The target is a DUF3316 domain-containing protein from Vibrio.

Target sequence: MKKALVILTTMSLSAGAFAAVNTAEKETTIATDAYQSQQQAYDAGFKLVDQLNQLPAEKLAQELNIFDAQIATESLKVTDAEVKVEPFAPKEGQIQYRALVDVDYQYTMRGGQS

Starting nanobody, numbered sequentially along the chain: QVQLQESGGGTVQPGGSLKLSCSAAPELISSINVMGWFRQAPGQEREFVAGISLDNGGTYYADSVKGRFTISRDNAMNAVYLQMNSVKAEDTAVYYCAAGSSFLLYEGEENYDYWGQGTQVTVSS

Computed backbone of the complex, before any changes:
């Protein structure tokens, strides 16, 4: 009982394997409008990142257009968000900047319990 | 079918004030989470002016209007207002109300699913 009980509490090996099997990882990109400076574009991009990170799973699912009944919506989360700033010139001598927010997100499928 | 209706446009002198209103149709209320204002001057692309989250009340302004314009909402009427103070000739444009189902508040036109027909603001010099 003493040593067997401690060994039973390390059954985390089986739990870890099940979690890895049902996880989906996805990505999307959100582009901002144009700005006159890189700093303005970065600021806009990180404002979007802050908003994404504050959304509860249900609202994040609506934002990402996720309505599949096989998805455990409560498991949806942003795992990474990266802001890139892209320079472009719509006219000669008019350099502008836009932020590209690359969003990585993760969810699990409901298949394990039904 | 008119889902967003602007009002309050007109002529105003430089340095003056004007208040624009936008009401959302009752059937739209439950499907939108952001509202905002865009404007288009003759020969120009439509540009973002200001936006407000209907979810948390957060606001966002274009740099060209910060400190002069204020966006606000009326919870009871599902209406959004743009208070325009210290107006300039460059503010002359057709102003469009827009609304979207996204919970994200930002300036991209693609964030907004519904558009009004526009109201003219003219700043006479």

Every structure and outcome here was computed, and none has been checked by experiment.

The first swap, p.Tyr60Pro, replaced a CDR2 tyrosine that rested against the target's Lys47. The modelled interface deteriorated sharply, leaving no reliable pose. Proline lacks the aromatic ring and restricts the backbone, and either change could have been responsible.

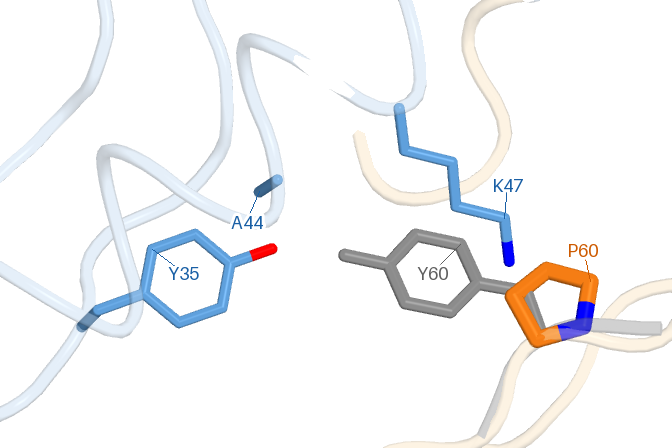
Binder swap p.Tyr60Pro overlaid on the parent's pose near target Tyr35, Ala44 and Lys47, with the old side chain gray, the new one orange and target residues blue. These views use one predicted model apiece and draw its polar contacts as dashes; the discussion ignores those that don't recur across predictions.

Also in CDR2, p.Asp55His changed an aspartate that formed a salt bridge with target Lys59. This variant fell far behind in the prediction and could not be placed with confidence. Histidine probably gave up the charge pairing without supplying enough in return.

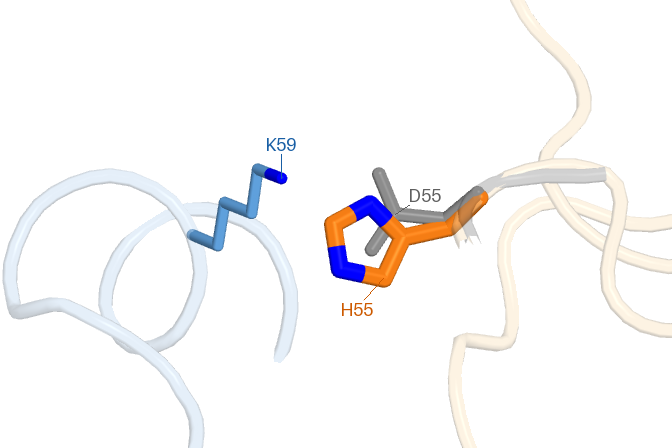
Binder swap p.Asp55His overlaid on the parent's pose beside target Lys59.

In CDR3, p.Leu105Ser and p.Tyr106Glu came together. The leucine's backbone had hydrogen-bonded to target Gln51, while the tyrosine lay against target Leu48. By the model, the pair was much less likely to bind. No dependable pose emerged, perhaps because the loop lost hydrophobic surface, though neither swap could be singled out.

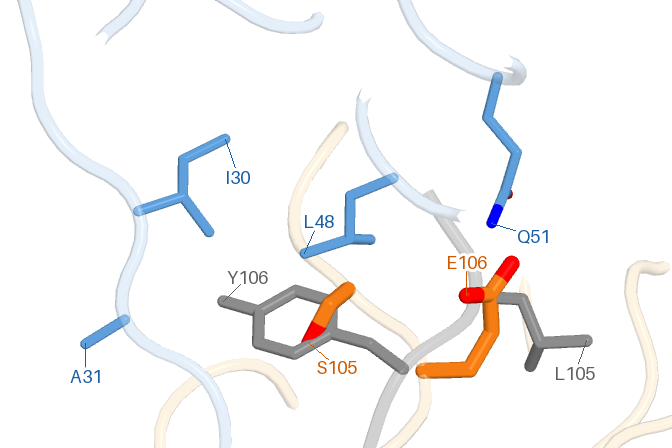
Binder swaps p.Leu105Ser and p.Tyr106Glu on the parent's pose, with target Ile30, Ala31, Leu48 and Gln51.

Next, p.Leu104Ala shortened a CDR3 leucine nestled against Leu48, Leu52 and Glu63 in the target's helices. The predicted interface became much worse and its arrangement uncertain. A methyl group was presumably too small to cover that largely greasy patch.

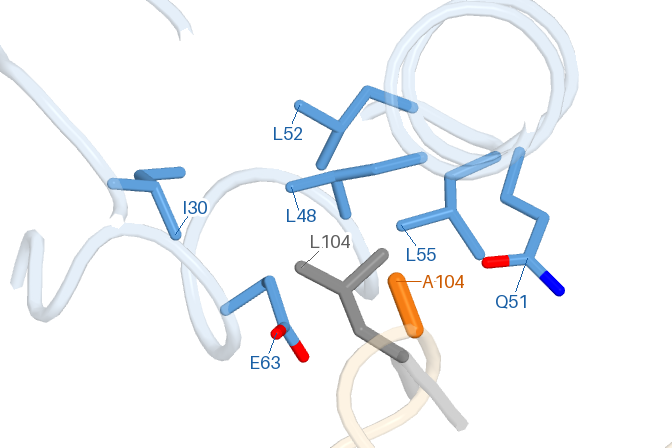
Binder swap p.Leu104Ala among target Leu48, Gln51, Leu52, Leu55 and Glu63.

The swap p.Asn111Arg altered a CDR3 residue with no lasting target contact. It came out ahead in the prediction and became the parent. Arg111 formed a salt bridge with target Glu63, and the pose shifted. Binder Tyr106 gained a backbone hydrogen bond to target Asp33 and contact with Lys47, framework Glu45 met target Pro90, and binder Glu107 let go of target Tyr35. A long, positive side chain plausibly reached acidic groups that asparagine could not.

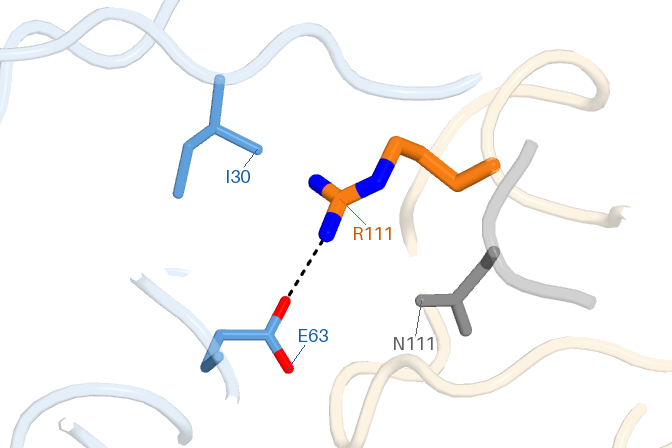
Binder swap p.Asn111Arg with target Ile30 and Glu63.

On this parent, p.Asp55Trp replaced the CDR2 aspartate paired with target Lys59. The modelled interface improved greatly, and the swap was kept. Trp55 spread across target Gln54, Leu55, Pro56 and Lys59, where a helix gives way to a loop. The pose moved again: binder Asn56 hydrogen-bonded to target Gln54, and binder Tyr60 traded a bond to target Tyr35 for packing against Lys47, while the framework's contacts with target Pro90 and Gln40 disappeared. The broad ring apparently more than repaid the lost salt bridge. The smaller histidine had not, although it was tried on a different parent.

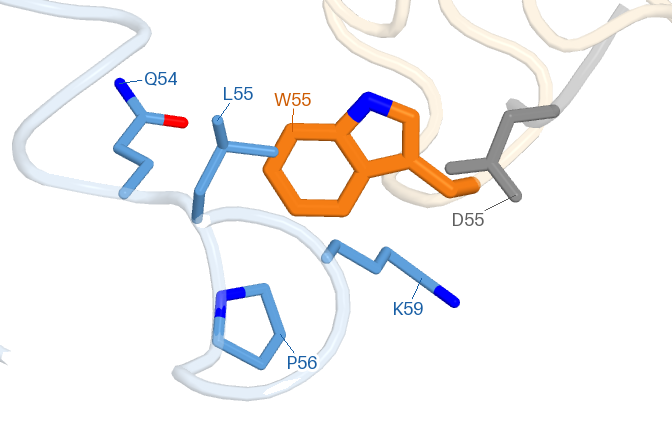
Binder swap p.Asp55Trp with target Gln54, Leu55, Pro56 and Lys59.

The next variant combined p.Leu28Ile in CDR1 with p.Gly58Asn in CDR2, neither at a position in steady contact with the target. It finished far behind the parent in the prediction. Asn58 gained a hydrogen bond to target Gln54, Ile28 stayed out of contact, and binder Arg111 lost a hydrogen bond to the backbone of target Thr32. These modest changes did not explain so large a drop.

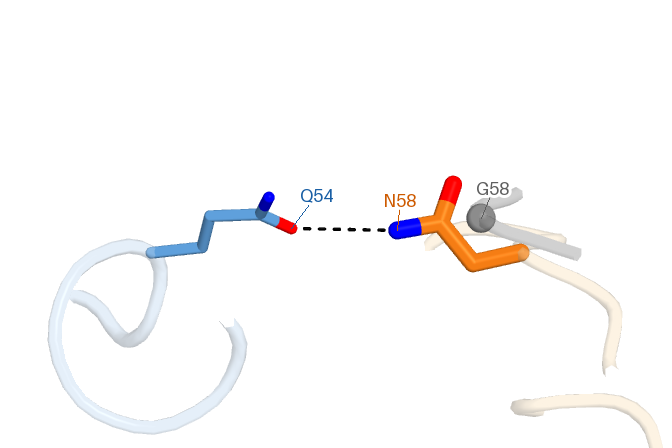
Binder swap p.Gly58Asn beside target Gln54.

In CDR3, p.Phe103Leu replaced a ring that touched target Leu55, Lys59 and Gln62, at a position whose backbone bonded to Glu63. The prediction was essentially unchanged, so phenylalanine stayed. Leucine kept the backbone bond and lay against target Lys59, Gln62 and Glu63, suggesting that aromaticity was dispensable here.

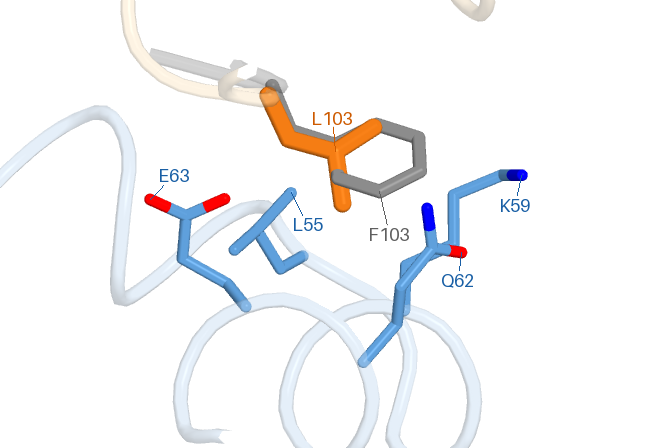
Binder swap p.Phe103Leu with target Leu55, Lys59, Gln62 and Glu63.

With p.Asn56His, the change fell on a CDR2 asparagine hydrogen-bonded to target Gln54. The variant came out level in the prediction and was not retained. Histidine made the same bond, so either polar side chain seemed adequate.

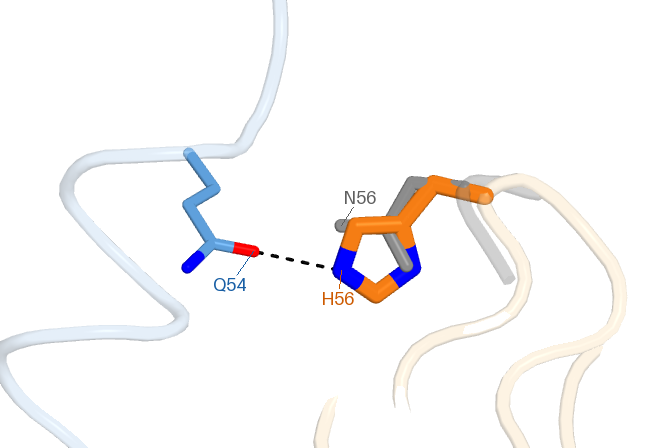
Binder swap p.Asn56His beside target Gln54.

Then p.Gly58Asn returned, this time with p.Gly100Ser in CDR3. Neither glycine had held a steady contact with the target. The modelled interface improved, and both swaps entered the parent. Asn58 again bonded to target Gln54, Ser100 made no persistent contact, and binder Tyr60 left target Lys47. The new bond may have helped, or serine may have steadied the loop. Since Asn58 had now appeared in both a loss and a gain, and never alone, the credit could not be assigned.

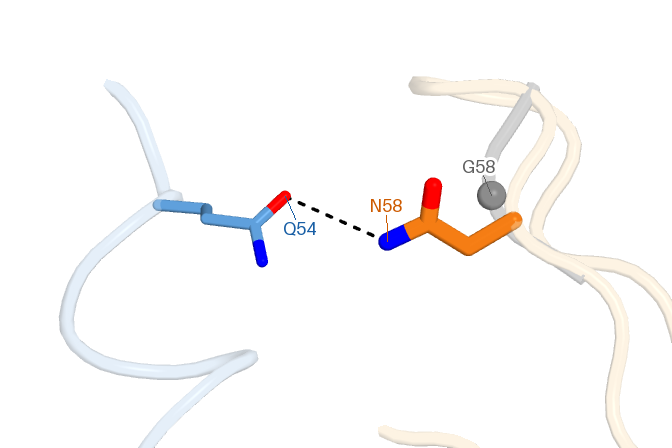
Binder swap p.Gly58Asn with target Gln54.

Two CDR3 swaps followed, p.Ser102Gly and p.Tyr106Arg. The serine had hydrogen-bonded to target Glu63, and the tyrosine had leaned on target Asp33 and Leu48. This combination was less likely to bind, by the model. Gly102 only grazed Glu63, while Arg106 kept the Leu48 contact and bonded to the backbone of target Ala31. Binder Tyr60 also returned to target Lys47. Those gains apparently did not offset losing the hydroxyl, the ring or both.

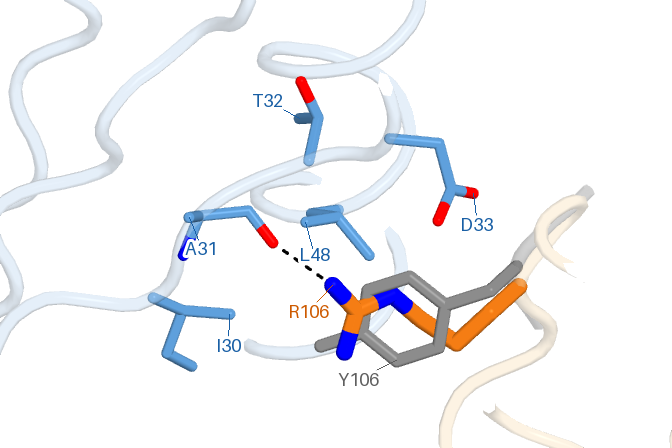
Binder swap p.Tyr106Arg with target Ala31, Thr32, Asp33 and Leu48.

The swap p.Leu105Asp put a charge on the CDR3 residue whose backbone bonded to target Gln51. The modelled interface deteriorated badly. The nanobody adopted a different pose, with Asp105 forming a salt bridge to target Lys59. Leucine may have supported the loop's original seating, and a salt bridge in another arrangement was no substitute.

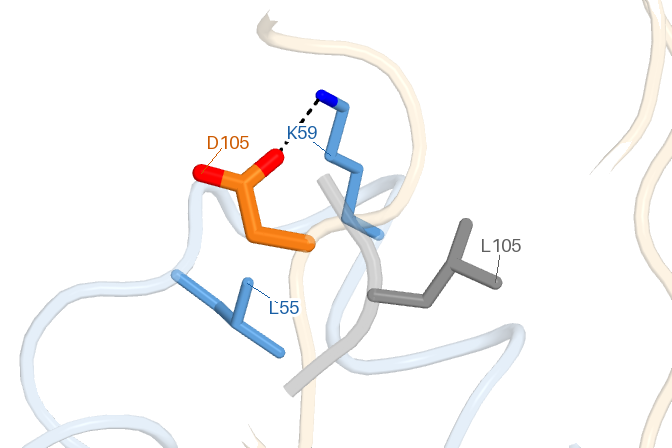
Binder swap p.Leu105Asp near target Leu55 and Lys59, with the old binder overlaid on the new pose.

Next door, p.Leu104Ile changed the leucine lying against target Leu48, Gln51, Leu52 and Glu63. Predicted binding held about steady, and the parent was retained. Isoleucine touched the same residues, while binder Glu110 no longer sat close to target Asp33. With equal hydrophobic bulk, the different branching seemed to matter little.

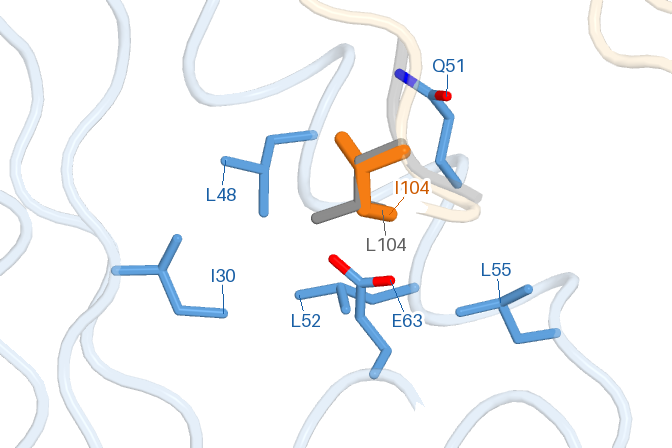
Binder swap p.Leu104Ile among target Leu48, Gln51, Leu52 and Glu63.

At the same position, p.Leu104Gly removed the side chain from that helical patch altogether. The variant was far less likely to bind, by the model, and had no trustworthy pose. Together with alanine and isoleucine, this pointed to a need for a sizeable hydrophobic group.

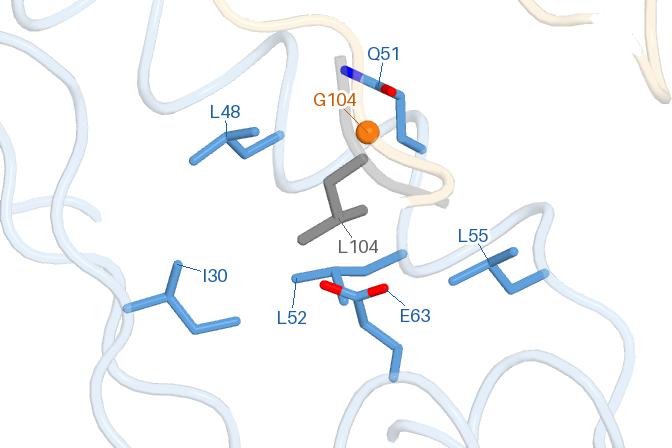
Binder swap p.Leu104Gly on the parent's pose, with target Leu48, Gln51, Leu52 and Glu63.

Further along CDR3, p.Glu110Tyr replaced a glutamate that sat near the like charge of target Asp33. The modelled interface was no better or worse, so glutamate remained. Tyr110 removed the charge but found no steady partner, which suggested that the repulsion had cost little.

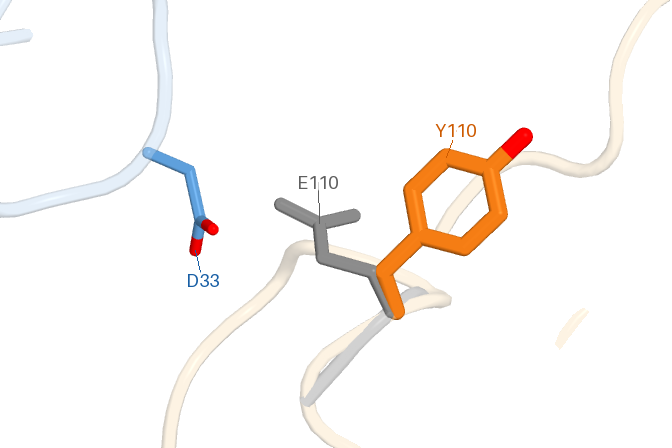
Binder swap p.Glu110Tyr near target Asp33.

Another variant paired p.Asn58Gln in CDR2 with p.Glu107Gln in CDR3. The asparagine had bonded to target Gln54. The glutamate had packed against and hydrogen-bonded to target Tyr35, with its backbone bonded to Asp33. The pair came out behind in the prediction. Gln58 merely brushed target Gln51 and Gln54, Gln107 scarcely reached Asp33, and binder Tyr60 lost contact with Gln51. These bonds probably depended on exact length or charge, though the two effects could not be separated.

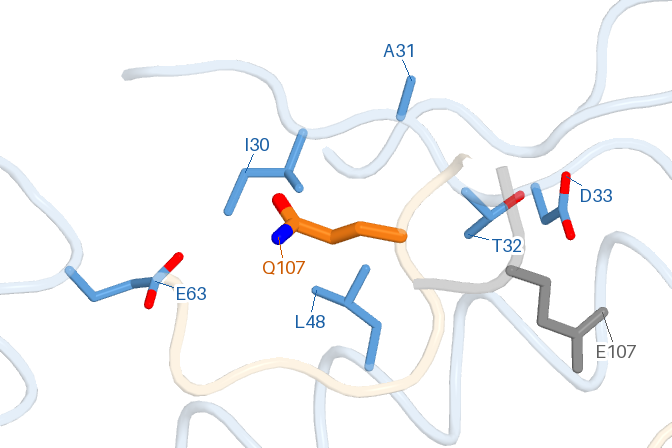
Binder swap p.Glu107Gln near target Thr32, Asp33 and Leu48, with the old binder overlaid on the new pose.

On its own, p.Tyr106Asn replaced the CDR3 ring resting on target Asp33 and Leu48. The modelled interface deteriorated. Asparagine hardly reached either residue, suggesting that tyrosine's size let it span the target's loop and helix.

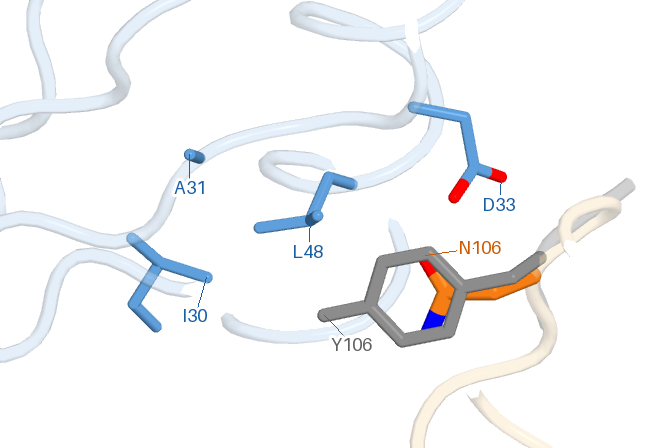
Binder swap p.Tyr106Asn with target Ile30, Ala31, Asp33 and Leu48.

The best design overall carried p.Asp55Trp, p.Gly58Asn, p.Gly100Ser and p.Asn111Arg. It stood far ahead of the starting nanobody in the prediction, with a confidently modelled interface.

Final sequence: QVQLQESGGGTVQPGGSLKLSCSAAPELISSINVMGWFRQAPGQEREFVAGISLWNGNTYYADSVKGRFTISRDNAMNAVYLQMNSVKAEDTAVYYCAASSSFLLYEGEERYDYWGQGTQVTVSS

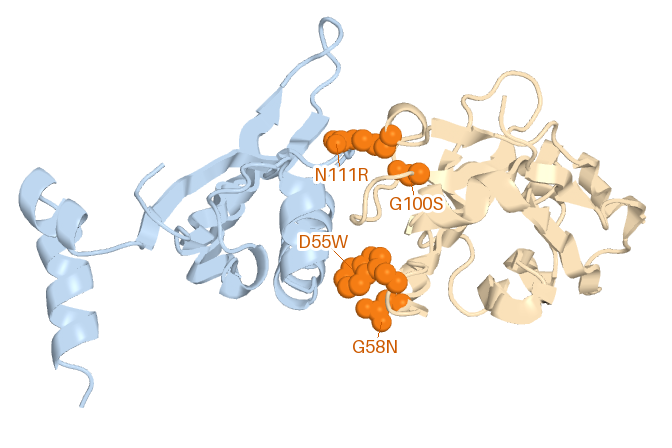
The final complex, with the target pale blue, the binder pale orange and side chains that differ from the start shown as orange spheres.

Against this target, the predictions favor hydrophobic coverage of the helices. Binder position 104 needs leucine or isoleucine against target Leu48 and Leu52, and position 103 accepts phenylalanine or leucine. Leucine is best kept at 105, and tyrosine at 106 and 60. Tryptophan at binder position 55, covering target Gln54 through Pro56 and Lys59, gave the largest single predicted gain.

Around that core, the predictions favor well-placed polar groups. Binder Arg111 suits the acidic surroundings, pairing with target Asp33 and bonding to the Ala31 backbone in the final model. Asparagine or histidine at binder position 56 serves target Gln54. Binder Asn58, Ser100, Ser102 and Glu107 are worth retaining, although they were only changed in pairs. The swaps to avoid are those that shrink 104 or 106, or put aspartate at 105, proline at 60 or histidine at 55.